# Reading a minibinder's interface with a MerR-type protein

The target is a helix-turn-helix (HTH) MerR-type domain-containing protein from Bacillota, and the sequence used here may be just one domain of it.

Target sequence: MEPDIYALSKAGFSKEQIEKITRCDDKEIQIRMLRKCRYQLLDEIHGKQQSLDEIDYIICKMKEQK

Starting design, an 88-residue minibinder: SDEEIERLEKLLAIVARVMRSVSELIRQLRHLIEIFKAIGSEELEEEIKELEEVLEEARKRYRELYKIFRELAEEYSEALEREAEESQ

Co-folded model of the target and the binder:
Amino acid sequence: MEPDIYALSKAGFSKEQIEKITRCDDKEIQIRMLRKCRYQLLDEIHGKQQSLDEIDYIICKMKEQK
Amino acid sequence: SDEEIERLEKLLAIVARVMRSVSELIRQLRHLIEIFKAIGSEELEEEIKELEEVLEEARKRYRELYKIFRELAEEYSEALEREAEESQ
Repeated sequence: MEPDIYALSKAGFSKEQIEKITRCDDKEIQIRMLRKCRYQLLDEIHGKQQSLDEIDYIICKMKEQK
Repeated sequence: SDEEIERLEKLLAIVARVMRSVSELIRQLRHLIEIFKAIGSEELEEEIKELEEVLEEARKRYRELYKIFRELAEEYSEALEREAEESQ
């Protein structure tokens, strides 16, 4: 299995991460590196849910001032 | 009022910034899913399913933001019209 460098870049991996993943011959280590990226991406998505809550709050405050 | 207009401008900018961020995360997540599928390991099947569910949630969130943005843009246009009439 050889991960595509282009796909890794589009998934948000840094050049350093891509080099580590593509040079690694151990499938288990490659999967572990990909899971770390998965965790980071899910954490970012969770943070955007918090941004939605902030937007809802601001809209609610605007309606009270009317 | 000038305060209402400024608040709406700020909120539109915030929503637009979040929409751009969610769109980028959707793109990154799609590519991550394709990478996991390309590996073809059975041990990743449950993780792929979880990622696809998160992708659908992110798409729903984007649609919610789009609706909010359009509603705020309409309110902003109406506020500008009211301010112009009051300044006659």

The site is mostly helical. It runs from the target's A7, K10 and A11, past I31, L34, R35 and R38, and along a stretch from L41 to M62 that mixes hydrophobic and charged side chains. Two binder helices lie against it. All structures and binding effects here are computed, not measured.

Edits always refer to binder residues. Each variant is built on and compared with the incumbent, the best design so far.

## 1. L8Y

Is L8Y helpful or harmful to the complex?

Neither; it is predicted to be roughly neutral. L8, on the first helix, only grazes the target's M62, while the larger tyrosine rests against it. The binder also trades a salt bridge from E4 to the target's K66 for one from E75 to the target's K63. The starting design remains the incumbent.

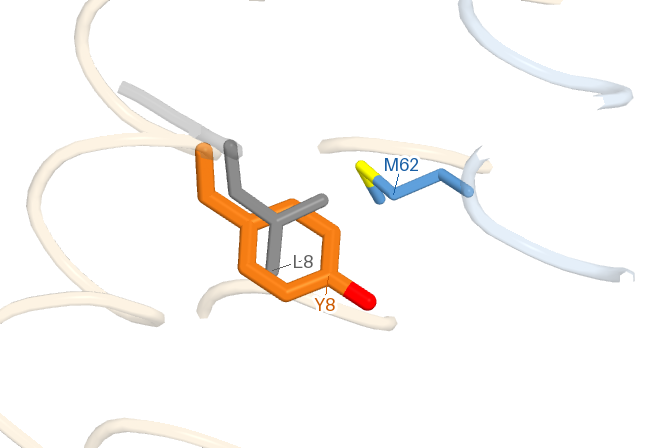
L8Y beside the target's M62, with the old side chain in gray, the new one in orange and target residues in blue. The close-ups each come from a single predicted structure, whose polar contacts are dashed; a bond that most other predictions lack is treated as absent in the text.

## 2. L44K/E47M

Does L44K/E47M make the binder stick better?

No, predicted binding is worse, and the pair is dropped. On the second helix, L44 lies just within reach of the target's I31 and R35, and E47 forms a salt bridge with that arginine. The variant cannot be placed reliably on the target, so its contacts are unknown. Removing an acid and adding a positive charge near R35 could both be costly.

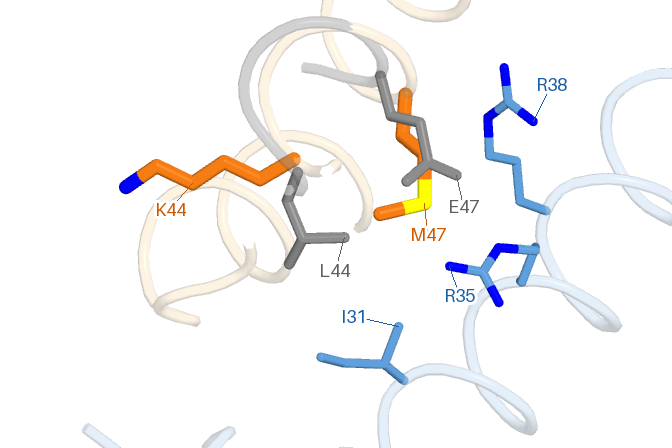
L44K/E47M with the target's I31, R35 and R38.

## 3. R7Y

What is the net effect of R7Y on binding?

No net effect is predicted. Tyrosine turns a glancing contact between the first helix and the target's M62 into proper packing. The binder's L72 also meets the target's I59, while E4 loses its salt bridge to the target's K66. The incumbent stays.

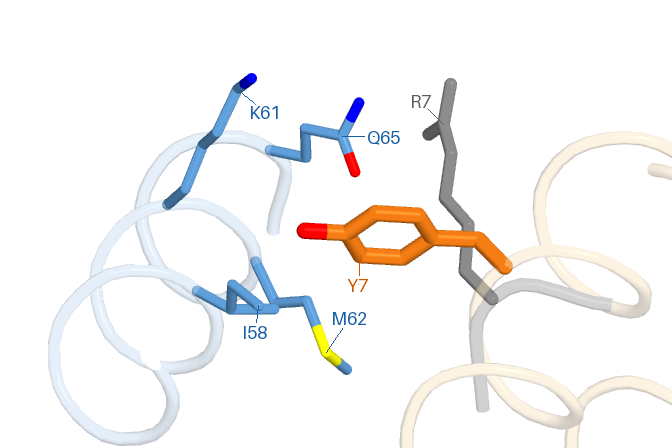
R7Y with the target's I58, K61, M62 and Q65.

## 4. A58T

Does A58T make the binder bind better?

Yes, predicted binding goes up. A58, on the second helix, has no lasting contact with the target, whereas threonine just reaches the target's I45. Its extra bulk may fill a little space, but so faint a contact hardly explains the gain, especially as the binder's E4 loses its salt bridge to the target's K66. A58T joins the incumbent.

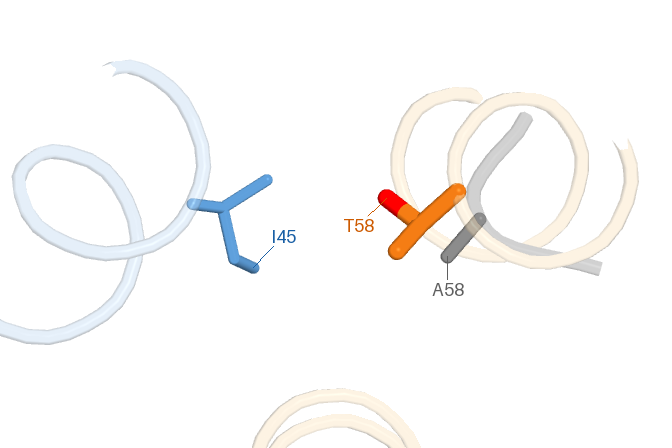
A58T beside the target's I45.

## 5. S21D/H31G

What is the verdict on S21D/H31G?

Indifferent, with no real change predicted. Both edits are on the first helix. Aspartate keeps serine's packing on the target's K48 and adds a salt bridge to it. Glycine gives up histidine's packing on the target's K10 and A11, and the binder's E34 comes close to the target's like-charged D4. Gains and losses may cancel, or each may matter little. Neither edit is kept.

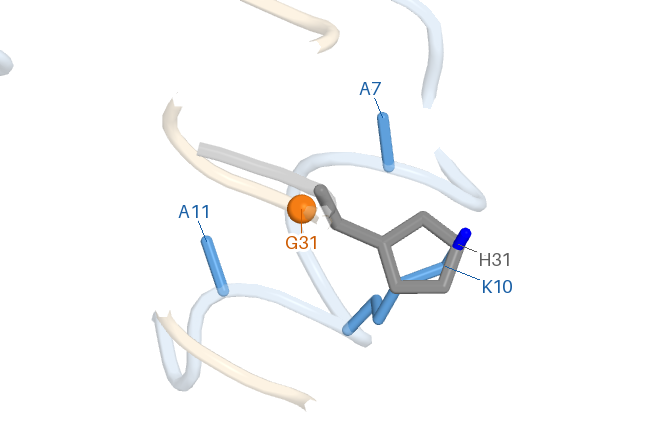
H31G with the target's A7, K10 and A11.

## 6. V22N/L44I

Is it fair to say that V22N/L44I outperforms the incumbent?

No, it is predicted to underperform and is set aside. V22, on the first helix, packs against the target's K48; asparagine loses that contact and only brushes the target's L52. At binder position 44, isoleucine rests on the target's I31 just as leucine does. The lost nonpolar contact at 22 is the likelier cause, though the edits are not tested separately.

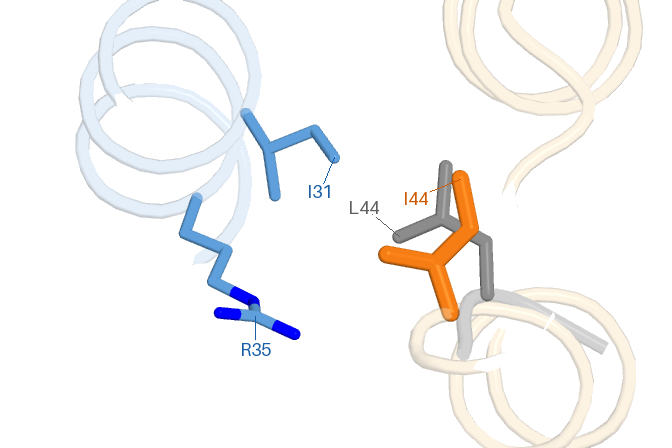
L44I with the target's I31 and R35.

## 7. Q28R/L51M

Is Q28R/L51M helpful or harmful?

Helpful, with a large predicted gain. On the first helix, arginine keeps glutamine's packing on the target's A11, G12 and L41. It adds a hydrogen bond to the A11 backbone and a salt bridge with the target's E44. On the second helix, M51 stays against the target's R38 but loses leucine's contact with L42.

Arginine's long stem and charged tip appear well matched to a nonpolar patch bordered by an acid, although the gain belongs to the pair. Both edits enter the incumbent.

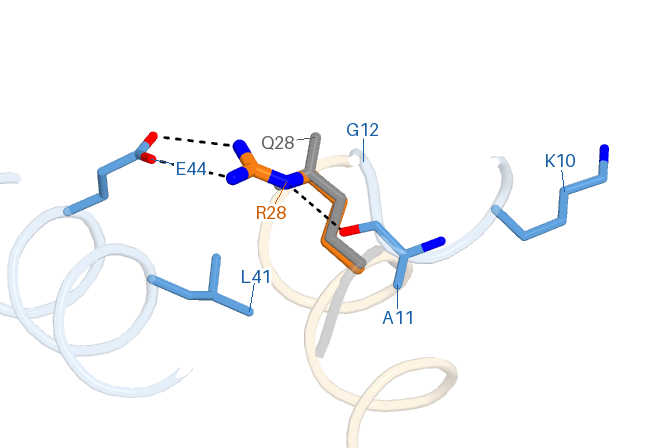
Q28R with the target's K10, A11, G12, L41 and E44.

## 8. L8Y

Does L8Y make this incumbent stick better?

No, predicted binding stays roughly where it is. Tyrosine again improves on leucine's light touch with the target's M62, and this time also hydrogen bonds to the target's K66. Contacts at this end of the site may be too exposed to be worth much. L8 stays.

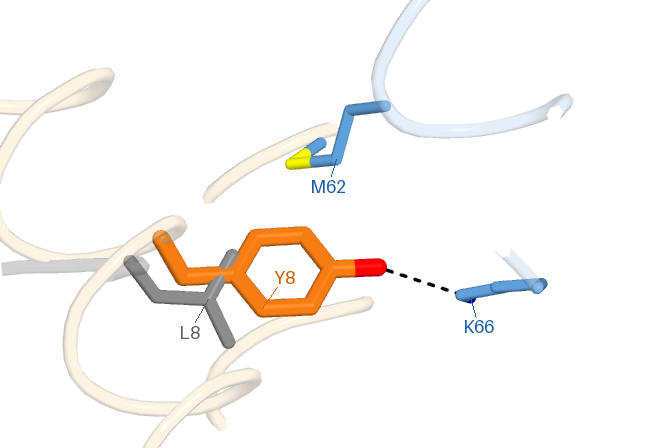
L8Y with the target's M62 and K66.

## 9. L65M

What is the net effect of L65M?

A net gain in predicted binding. Both leucine and methionine pack on the target's L52 and I55 from the second helix. Nearby, the binder's V18 now meets the target's S51, and T58 settles against the target's I45. The flexible, unbranched methionine may let the helices seat more closely. L65M is carried forward.

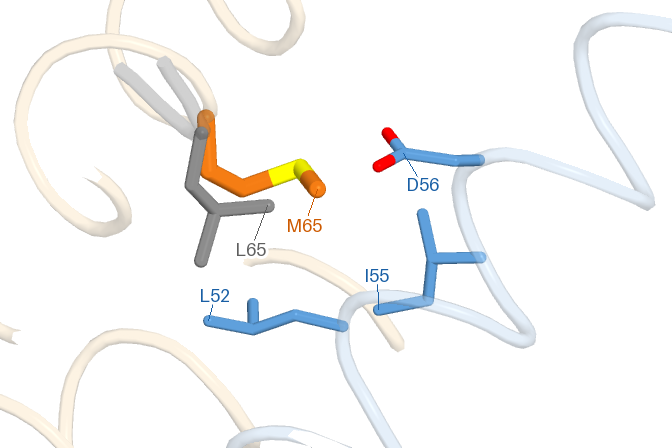
L65M with the target's L52, I55 and D56.

## 10. L8I

Does L8I improve binding?

No, predicted binding stays about the same. Isoleucine, like leucine, only skims the target's M62, and a new salt bridge between the binder's E71 and the target's K63 brings no evident benefit. Position 8 seems tolerant of different bulky side chains. The incumbent is unchanged.

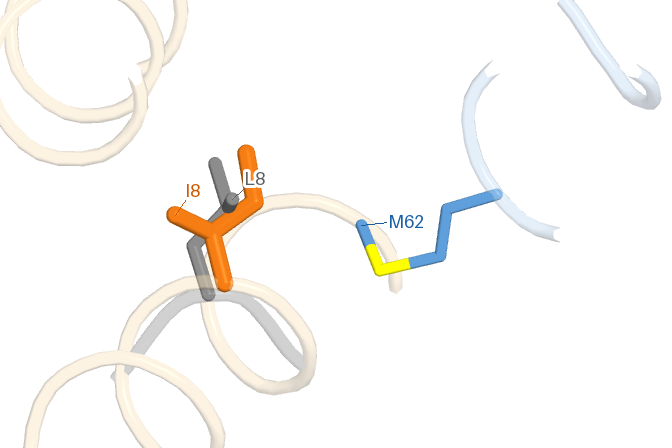
L8I beside the target's M62.

## 11. E43D

What is the verdict on E43D?

Indifferent; the prediction shows no real change. E43, on the second helix, sits at the fringe of the target's I31 and R35. The shorter aspartate keeps the charge and a faint contact with R35, so there is probably little to gain or lose. The edit is not kept.

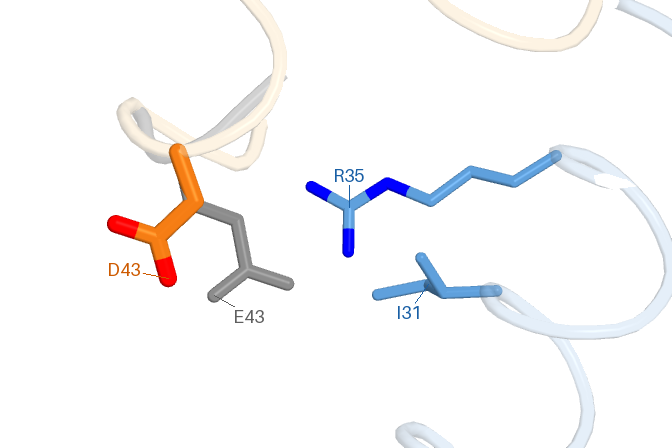
E43D with the target's I31 and R35.

## 12. V22L/R27K

Does V22L/R27K outperform the incumbent?

No, its predicted performance is on par. Leucine keeps valine's packing on the target's K48 and extends it to L52. On the same helix, R27 hydrogen bonds to the backbone of the target's K10 but also brings two positive charges together. Lysine hardly reaches K10, giving up both the bond and the close repulsion, which may be an even trade. The incumbent holds.

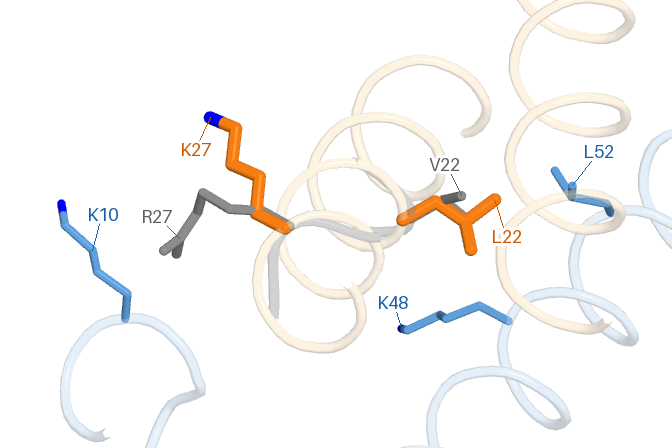
V22L/R27K with the target's K10, K48 and L52.

## 13. R27T/I39M

Is R27T/I39M helpful or harmful?

Helpful, according to the prediction. Threonine makes only slight contact with the target's K10, shedding arginine's hydrogen bond and like-charge pairing. I39, toward the end of the first helix, merely skirts the target's M1, K27, I31 and L34. Methionine packs on the target's P3, K27 and L34, and its backbone hydrogen bonds to K27.

Methionine's reach is a plausible source of the gain, but threonine's lack of charge may contribute. Both edits are carried forward.

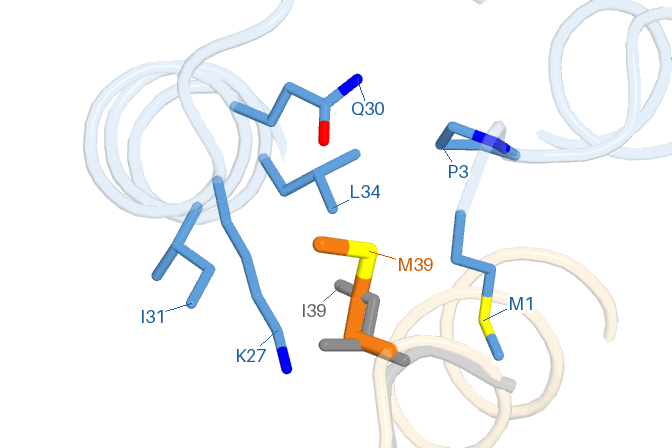
I39M with the target's M1, P3, K27, Q30, I31 and L34.

## 14. R7L/I14L

Does R7L/I14L make the binder stick better?

No, binding is expected to stay roughly level. Leucine at 7 packs on the target's M62, which arginine scarcely reaches, and leucine at 14 takes over isoleucine's contact with the target's I55. As with the tyrosines at 7 and 8, closer packing on M62 comes with no clear reward. Neither edit is adopted.

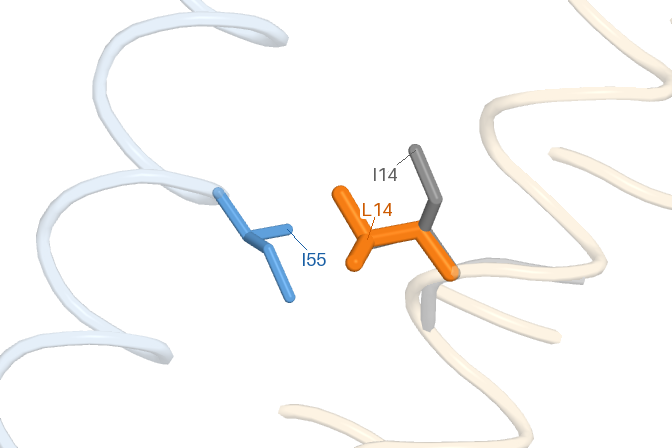
I14L beside the target's I55.

## 15. R28E

What is the net effect of R28E?

A net loss in predicted binding. Glutamate still packs on the target's A11, G12 and L41, but the hydrogen bond to the A11 backbone is gone, and the salt bridge with the target's E44 becomes a meeting of two negative charges. Since this single edit preserves the packing partners, it suggests that arginine's charged, hydrogen-donating tip matters. R28 stays.

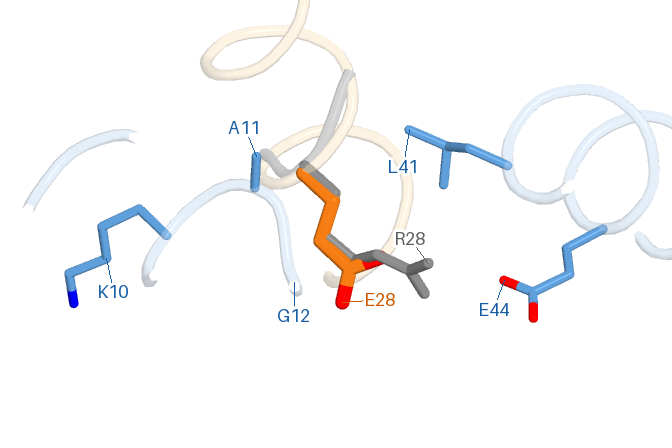
R28E with the target's K10, A11, G12, L41 and E44.

## 16. V22Y

Does V22Y improve binding?

No, the variant is predicted to bind worse and is discarded. Tyrosine extends valine's packing on the target's K48 to L52, as leucine does. However, the binder's V18 and L32 lose contact with the target's S51 and L41, respectively, and T58 loses a hydrogen bond to the target's Q49. The ring may be too bulky, disturbing the fit around it.

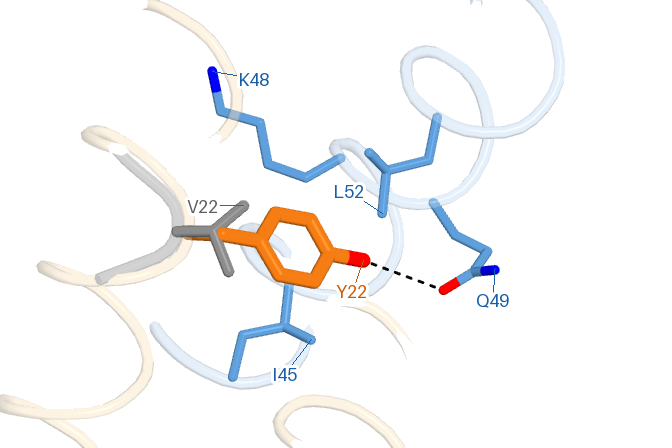
V22Y with the target's I45, K48, Q49 and L52.

## 17. H31A/F36Y

What is the verdict on H31A/F36Y?

Indifferent, with predicted binding essentially unchanged. On the first helix, alanine keeps histidine's packing on the target's K10 and A11, suggesting that a large side chain is unnecessary there. Tyrosine retains phenylalanine's packing on the target's L34 and R38 and hydrogen bonds to the L34 backbone, but no longer packs on R35. That exchange may be about even. The incumbent stands.

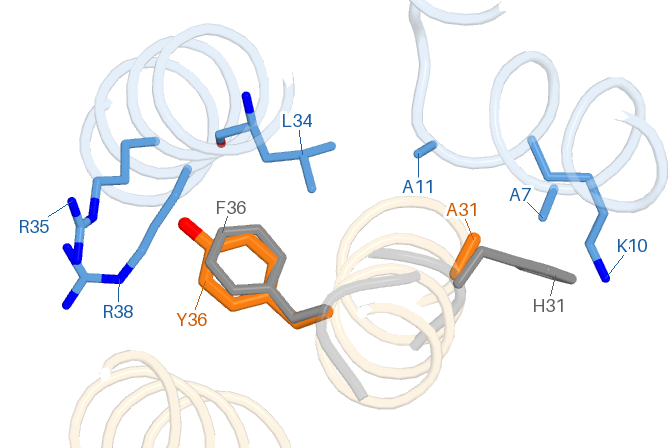
H31A/F36Y with the target's A7, K10, A11, L34, R35 and R38.

## The best design

The best design carries R27T/Q28R/I39M/L51M/A58T/L65M. It is predicted to bind far better than the start, and its interface is modelled with confidence.

Final sequence: SDEEIERLEKLLAIVARVMRSVSELITRLRHLIEIFKAMGSEELEEEIKEMEEVLEETRKRYREMYKIFRELAEEYSEALEREAEESQ

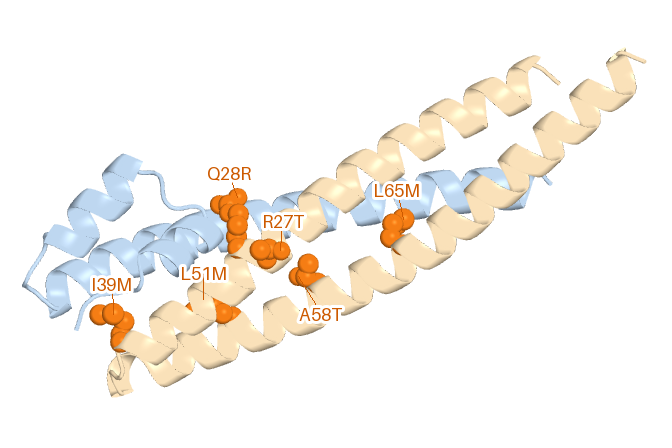
The whole final complex, with the target in pale blue, the binder in pale orange and side chains that differ from the start as orange spheres.

## What does this target want from a binder?

The predictions favor a long hydrophobic face. The binder's I14, V15, V18 and M65 gather around the target's I55, while L25, L29 and V54 cover its I45. Further along, the binder's L32, I35 and F36 meet the region around the target's A11, L34 and R38. Most of these positions are never varied, so their importance is inferred from contacts.

Around that face, the predictions favor complementary charges. The best-supported case is arginine at binder position 28, facing the target's E44 and the backbone of A11. The binder's E47 and E50 pair with the target's R38, E47 also with R35, and the binder's R61 with the target's D53 and D56.

Threonine at binder position 58, which ends up hydrogen bonded to the target's Q49, and methionine at 65 each improve predicted binding alone. Methionines at 39 and 51 and threonine at 27 are supported only as parts of pairs. Position 22 appears to suit a modest aliphatic side chain such as valine or leucine.

The predictions argue against an acid at binder position 28, tyrosine at 22, and the pairs V22N/L44I and L44K/E47M. They show little to gain from extra packing on the target's M62 through positions 7 and 8, a reminder that an added contact need not improve a design.